# Nanobody substitutions against an Alistipes PcfJ domain-containing protein

The target is a PcfJ domain-containing protein from Alistipes, possibly just one domain of it.

Target sequence: MRKEDLQRKMQQAQAAEEQFRELKSRFFGISFADGTIRVRVLQSVAEHLLEGELMHHCVFTNNYYARPESLILTAQIGEQHIETIEVSLETFQIVQSRGVCNRPTAYHDRIIGLVEQNMEQIRRCASA

Starting nanobody, numbered sequentially along the chain: EVQLVESGGGLVQAGGSLRLSCVASGITIDNSPLAWYRQPPGNERDWVATIVGDVTNYADSVKGRFTVSRDNAKNTLYLQMNSLEPEDTATYYCWDSTRRIWGQGTLVTVSS

Computed backbone of the complex, before any changes:
């Protein structure tokens, strides 16, 4: 059952990759850090699936990869994913930043500050 | 000047159908990623559907009932809405992802 569900989600993700690239590829490569925390834009629908699985939230199952106004980033320490961030491409504001099971982490304020300090990079890519 | 103008909204009974149009001027929509959003009264704007090339994606709440399409010759995006429910009541907006512009909206009211 869980194996079949994951396989179905992987097939869904693969089928959406071209659409996702058309919507979001101008933001690929955006990454910024404060020495410990690295924040980067998710670059594939498969990464949305992985993010949702690791963090136990609905970023993949709620189709954020297909929402043109929503840009999804992940905050990591090393290989550990610590929060998932949604930025509005209409307002360039942080809509939400959530850790495992949709809870904020001890790093929450640092992550918010880091994204806000680097919002101009996102805005510039959107204006291309 | 670039504009998106929605039309086709109105009052319809539950179970009914409407077709919304979004006419673009000042741009060609041919290969632009386009979307429909809706804003229910007193609520946030919600994503409804996206079309990129010939590929469509829908919110779960409308899948199977709504169909997005476009007519490049008329520079128009469509949303066919069938089996309408009161929860579909909202102002509907089209969105051009490349240029990041919204239309002005068209109100759909579904009565029970």
């Amino acid at each position: 059952m869980r194996k079949e569900d994951l396989q179905r989600k992987m097939q869904q993700a693969q089928a959406a990759e071209e659409q996702f690239r058309e919507l979001k590829s101008r933001f690929f490569g955006i990454s910024f850090a404060d020495g410990t925390i690295r924040v980067r834009v998710l670059q594939s629908v498969a990464e949305h699936l992985l993010e949702g699985e690791l963090m136990h939230h609905c970023v993949f199952t709620n189709n954020y990869y297909a929402r043109p106004e929503s840009l999804i980033l992940t905050a990591q320490i090393g290989e550990q994913h610590i929060e998932t961030i949604e930025v509005s491409l209409e307002t360039f504001q942080i809509v939400q930043s959530r850790g495992v099971c949709n809870r904020p982490t001890a790093y929450h304020d640092r992550i918010i500050g880091l994204v806000e300090q680097n919002m101009e990079q996102i805005r510039r890519c959107a204006s291309a | 000047e670039v504009q998106l103008v929605e039309s086709g909204g109105g009052l319809v009974q539950a179970g009914g159908s409407l077709r919304l149009s979004c006419v673009a001027s000042g741009i060609t929509i041919d290969n632009s990623p386009l979307a429909w959003y809706r804003q229910p009264p007193g609520n946030e704007r919600d994503w409804v559907a996206t079309i990129v090339g010939d590929v469509t994606n829908y919110a779960d709440s409308v899948k199977g009932r709504f169909t997005v399409s476009r007519d490049n010759a008329k520079n128009t995006l469509y949303l066919q809405m069938n089996s309408l429910e009161p929860e579909d009541t909202a102002t509907y907006y089209c969105w051009d992802s490349t240029r990041r512009i919204w239309g002005q909206g068209t109100l759909v009211t579904v009565s029970s």

All structures and binding outcomes here are computed predictions, with no measured affinities behind them.

## The CDR loops and the framework face

The first design changes the binder's asparagine 31 to serine in CDR1 and threonine 98 to arginine in CDR3. Asn31 has no steady target contact, while Thr98 makes a backbone hydrogen bond to target Arg26. The result is a predicted gain, and this becomes the current lead. Ser31 stays off the interface, Arg98 only grazes Arg26, and binder Thr50 picks up a contact with target Pro68. These contacts don't clearly explain the gain or say which substitution causes it.

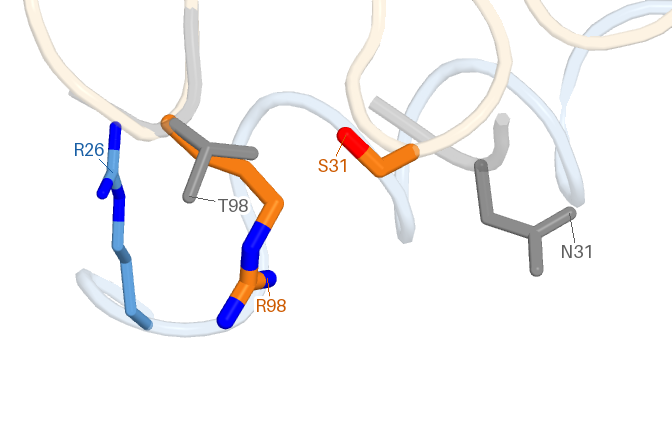
Threonine 98 to arginine and asparagine 31 to serine, shown with target Arg26, with old side chains in gray, new ones in orange and target residues in blue. Each close-up shows one of several predicted models, with close polar atoms joined by dashes; the description keeps to bonds found in a majority of the models.

Next come tyrosine 58 to alanine in CDR2 and serine 97 to arginine in CDR3. Both old residues hydrogen-bond through the backbone, Tyr58 to target Asn63 and Ser97 to target Arg26. The modelled interface deteriorates sharply, and the binder can't be placed reliably. A long, positive side chain near Arg26 could bring crowding and repulsion, though removing the tyrosine ring may also matter.

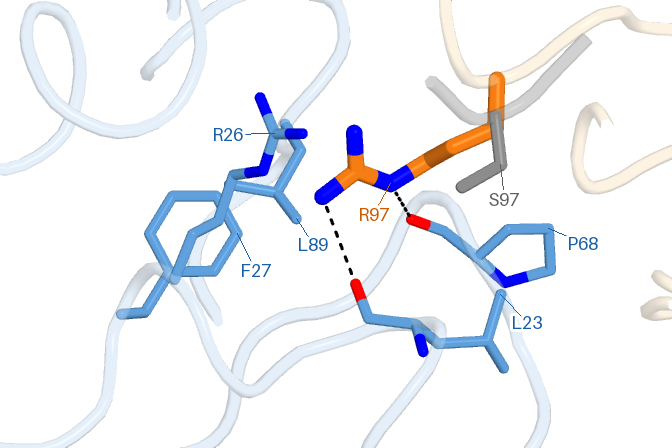
Serine 97 to arginine, with target Leu23, Arg26, Phe27, Pro68 and Leu89.

At the base of CDR3, tryptophan 95 to methionine replaces a ring that rests against target Pro68. This design is predicted to bind better and takes over as the current lead. Met95 touches both Pro68 and Glu69 of the target, binder Ser97 now reaches Pro68, and binder Arg100 contacts target Ala126. Framework Trp102 gives up its hydrogen bond and packing with target Glu90. A slimmer, flexible hydrophobic side chain probably lets CDR3 settle more closely around the Pro68 loop.

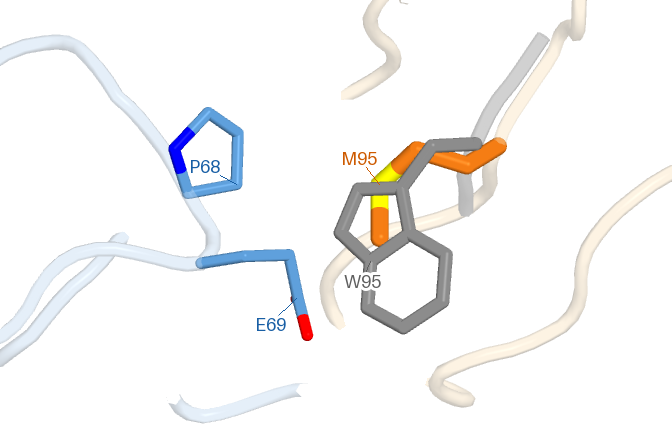
Tryptophan 95 to methionine, with target Pro68 and Glu69.

The following design pairs threonine 50 to arginine in CDR2 with arginine 100 to serine in CDR3. Thr50 touches target Leu23 and hydrogen-bonds to the backbone of target Ala66. Arg100 makes three kinds of contact with the target: a salt bridge to Glu69, a hydrogen bond to the Leu89 backbone and packing against Ala126. The predicted loss is large, with no dependable binding mode. Either change could be responsible, since arginine is bulky for position 50 and serine is too short and uncharged to stand in for Arg100.

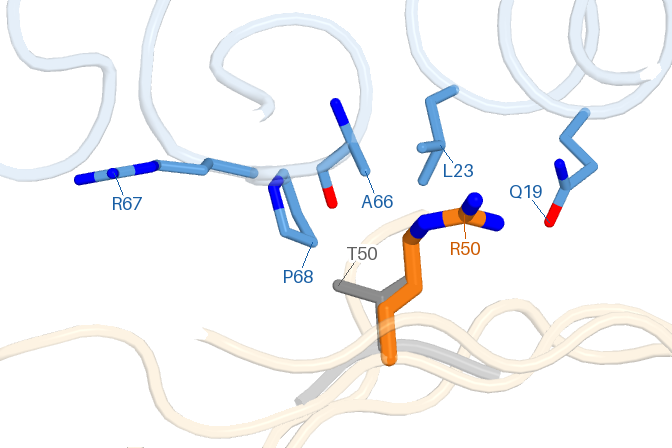
Threonine 50 to arginine, laid onto the earlier design's pose, with target Gln19, Leu23, Ala66, Arg67 and Pro68.

Now take tyrosine 58 to phenylalanine with arginine 98 to serine. In the current lead, Tyr58 has its backbone bond to target Asn63, and Arg98 forms a salt bridge with target Glu22 plus a backbone hydrogen bond to target Arg26. The pair underperforms in silico. Both backbone bonds survive, as they need no particular side chain, but the salt bridge is gone. That lost charge pair is the likeliest cause, although it isn't tested separately.

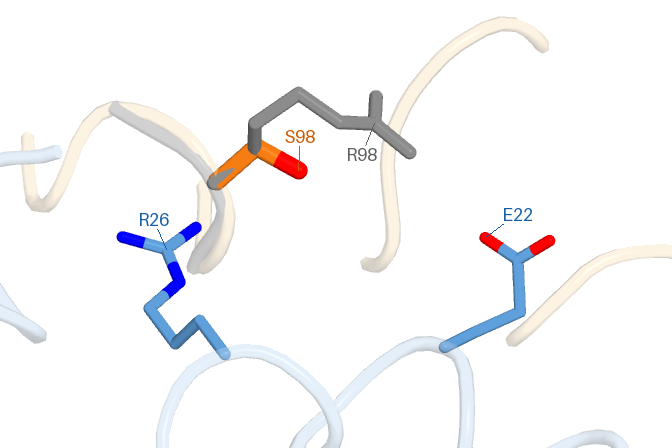
Arginine 98 to serine, with target Glu22 and Arg26.

## The CDR2 and CDR3 side chains at the interface

Serine 97 to methionine, made alone, alters a CDR3 residue lying against target Pro68. The design is far inferior by the score, and its placement on the target is uncertain. The space beside Pro68 seems too tight for a long side chain, even an uncharged one, which would also fit the earlier arginine result.

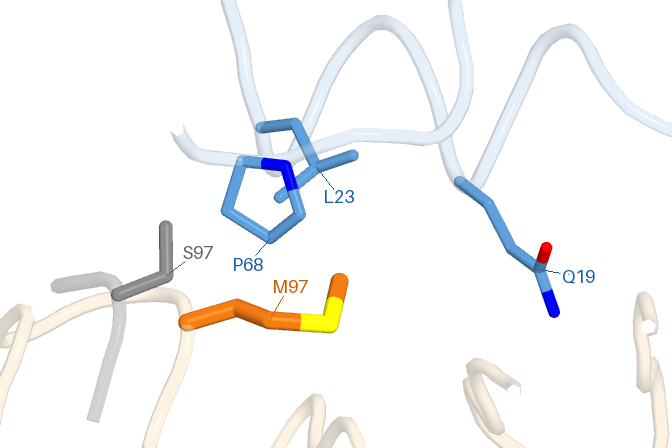
Serine 97 to methionine, with target Gln19, Leu23 and Pro68.

Threonine 50 to glycine removes the side chain from a residue that contacts target Leu23 and bonds to the target's Ala66 backbone. This one is predicted to bind much worse. The nanobody adopts a different pose, in which Gly50 only brushes target Gln19. Threonine's hydroxyl and compact branched shape probably help hold the binder in register, and glycine may also loosen the strand.

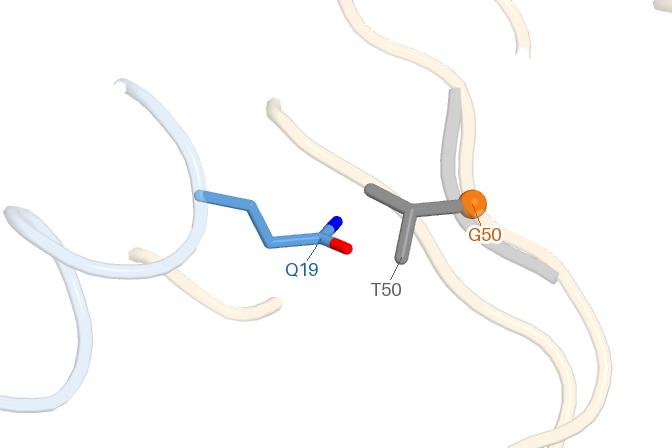
Threonine 50 to glycine, with the old binder laid onto the new pose and target Gln19 drawn.

Arginine 100 to lysine keeps the positive charge on the residue that engages target Glu69, Leu89 and Ala126. The modelled interface deteriorates. Lys100 retains the salt bridge and the hydrogen bond to the Leu89 backbone, but no longer touches Ala126. Charge alone therefore looks insufficient: arginine's longer reach and flat guanidinium group probably fill this site better.

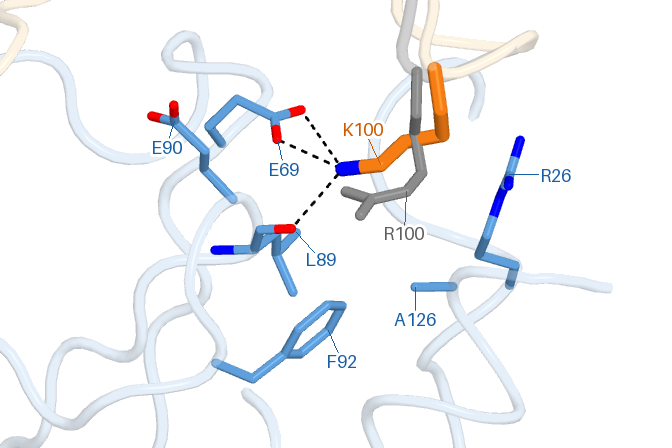
Arginine 100 to lysine, with target Arg26, Glu69, Leu89, Glu90, Phe92 and Ala126.

Another design adds one carbon at each of two sites, through valine 55 to isoleucine in CDR2 and serine 97 to threonine. Val55 sits against target Gln19, and Ser97 against target Pro68. Together they produce a large predicted loss. Ile55 still meets Gln19, and Thr97 touches target Leu23 as well as Pro68, but binder Pro33 loses Leu23 and binder Met95 loses Pro68. The extra methyl at 97 may wedge its neighbours away from the target, though a contribution from Ile55 can't be excluded.

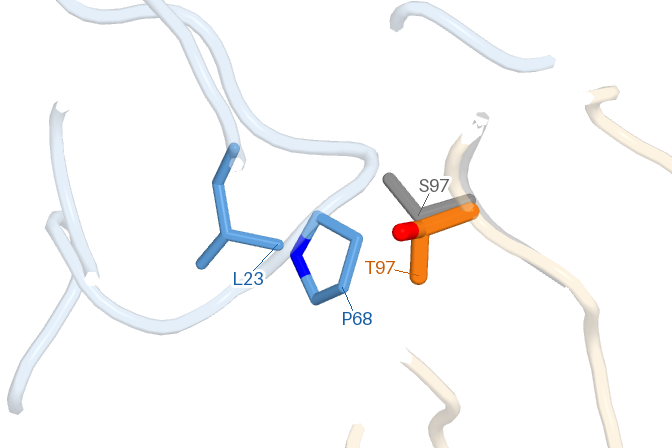
Serine 97 to threonine, with target Leu23 and Pro68.

Valine 55 to serine is then combined with tyrosine 58 to phenylalanine, changing the residues that contact target Gln19 and Asn63, respectively. Predicted binding is about the same, and the current lead stays. Ser55 remains against Gln19 and adds a hydrogen bond to it, while Phe58 keeps the backbone bond. An exposed hydrogen bond often buys little because it competes with water. The tolerance of Phe58 here also points toward Ser98 as the problem in the earlier pair.

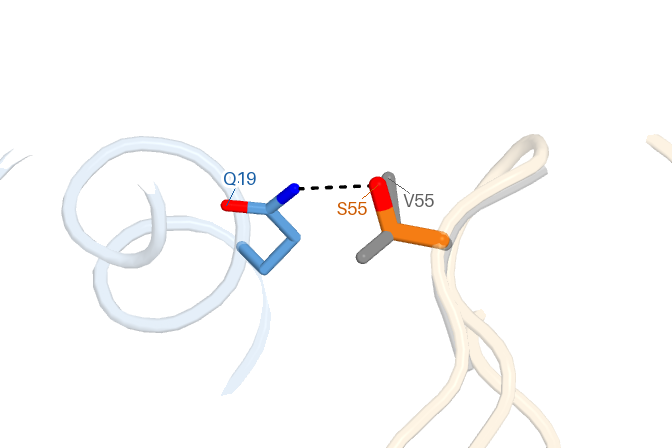
Valine 55 to serine, with target Gln19.

With arginine 98 to tyrosine, an aromatic ring replaces the residue that pairs with target Glu22 and bonds through its backbone to target Arg26. The design underperforms badly in silico and has no trustworthy pose. Tyrosine can't form the salt bridge, and its rigid bulk may explain why it fares worse than the design carrying serine here.

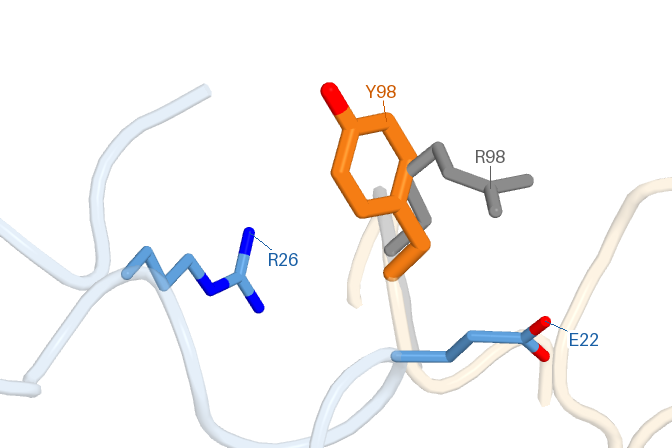
Arginine 98 to tyrosine, with target Glu22 and Arg26.

## The CDR2 turn and neighbouring positions

In the CDR2 turn, glycine 53 to methionine comes with aspartate 54 to glycine. Neither old residue contacts the target consistently. The combination is superior by the score and becomes the current lead. Met53 lies against target Glu18, Gly54 makes no steady contact, and binder Thr50 loses its contact with target Leu23. Methionine may add buried surface along the helix, while glycine may ease the turn and removes a negative charge near an acidic patch. Their contributions can't be separated.

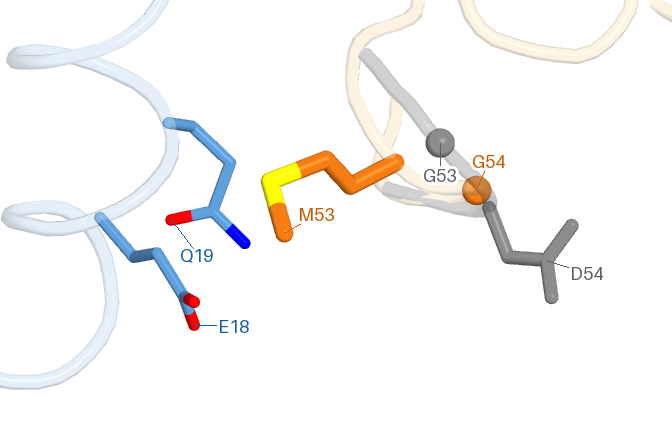
Glycine 53 to methionine and aspartate 54 to glycine, with target Glu18 and Gln19.

The next pair is asparagine 57 to proline in CDR2 and arginine 98 to asparagine. Asn57 rests on target Ala66, and Arg98 holds target Glu22 and Arg26. Binding is predicted to be much worse, with no well-defined complex. Asparagine at 98 gives up the positive charge, and proline, which lacks a backbone NH, could distort the CDR2 strand.

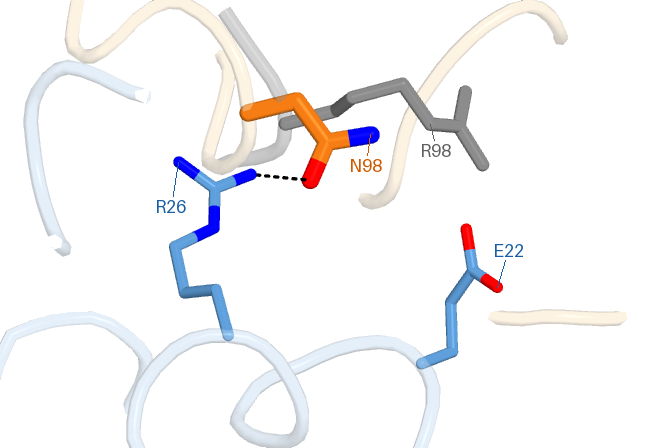
Arginine 98 to asparagine, with target Glu22 and Arg26.

Threonine 50 to histidine and asparagine 57 to tyrosine put two rings into CDR2. In the current lead, Thr50 bonds to the target's Ala66 backbone and touches its Pro68, while Asn57 also contacts Ala66. A steep predicted loss follows, and the binder's position becomes unreliable. There may be too little room against this part of the target for one or both rings.

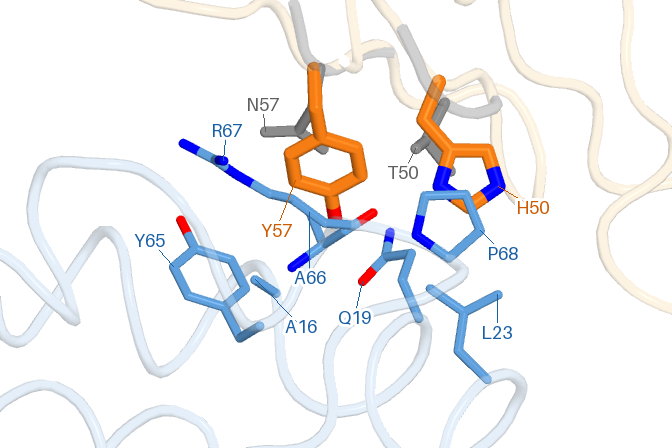
Threonine 50 to histidine and asparagine 57 to tyrosine, with target Ala16, Gln19, Leu23, Tyr65, Ala66, Arg67 and Pro68.

## CDR1 and the CDR3 tip

In CDR1, proline 33 to arginine is paired with alanine 35 to valine. Pro33 nestles against target Glu22 and Leu23, and Ala35 against target Pro68. The modelled interface deteriorates severely, leaving no credible pose. Both substitutions enlarge a small contact residue, so crowding is plausible, and losing proline's rigidity may also unsettle the loop.

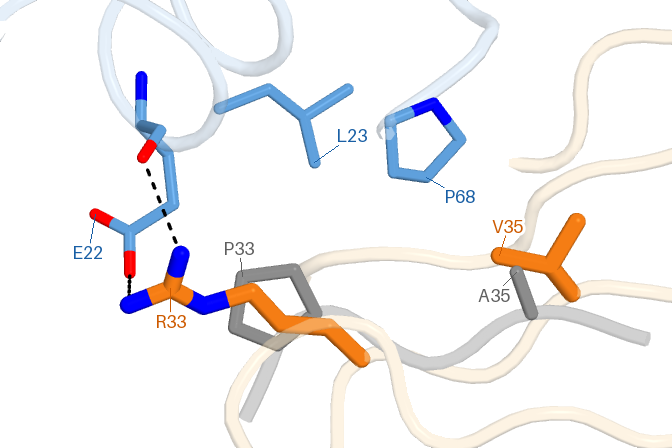
Proline 33 to arginine and alanine 35 to valine, with target Glu22, Leu23 and Pro68.

Arginine 99 to histidine changes a CDR3 residue with no steady target contact. The score is essentially level, so the substitution isn't carried forward. His99 also stays clear of the target, which suggests that this position needs no positive charge, unlike the arginines on either side.

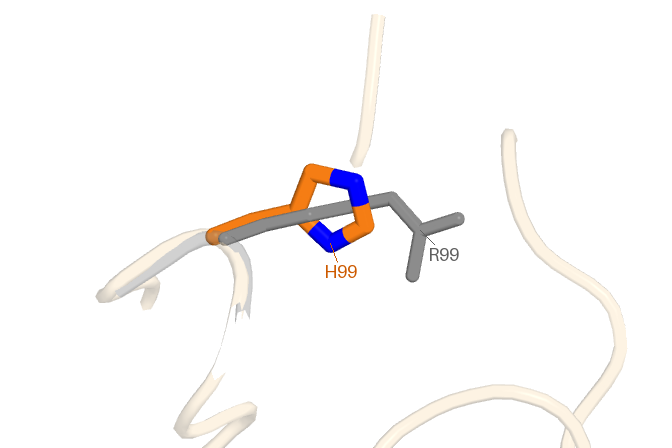
Arginine 99 to histidine, with no target residue close enough to be drawn.

## The whole interface

The best design overall carries five substitutions: asparagine 31 to serine, glycine 53 to methionine, aspartate 54 to glycine, tryptophan 95 to methionine and threonine 98 to arginine. It is predicted to bind far better than the starting nanobody, and its interface is modelled with confidence.

Final sequence: EVQLVESGGGLVQAGGSLRLSCVASGITIDSSPLAWYRQPPGNERDWVATIVMGVTNYADSVKGRFTVSRDNAKNTLYLQMNSLEPEDTATYYCMDSRRRIWGQGTLVTVSS

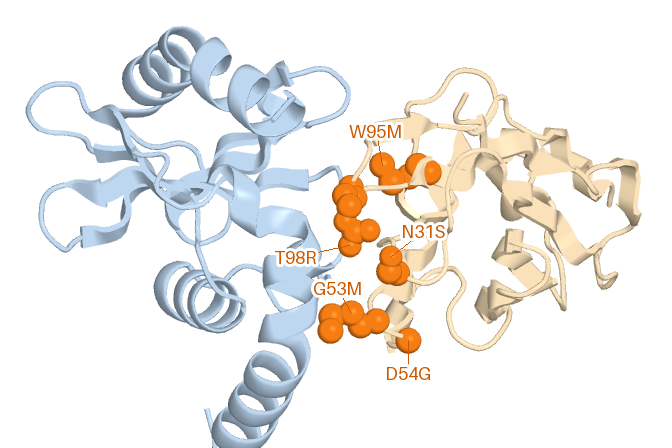
The whole final complex, with the target in pale blue, the binder in pale orange and side chains that differ from the start as orange spheres.

The predictions favor a close fit around the target's Pro68 loop: small Ala35 and Ser97, flexible hydrophobic Met95, and Thr50 hydrogen-bonding to the target's Ala66 backbone. The unvaried framework supports this, with Tyr37 on target Pro68 and Glu69, Trp47 on target Asn63, Ala66 and Arg67, and Arg45 paired with target Glu90.

They also favor two binder arginines, Arg98 for target Glu22 and Arg100 for target Glu69, Leu89 and Ala126. Along the target helix from Glu18 to Leu23, the best design uses nonpolar Pro33, Val52, Met53 and Val55.

The things to avoid are larger side chains at binder position 97, glycine or bulk at 50, and trading away either arginine, even for lysine at 100. Enlarging 33 and 35 or replacing Asn57 also looks risky, though those changes appear only in pairs. The modelled room for variation lies in histidine at 99, and in serine at 55 together with phenylalanine at 58.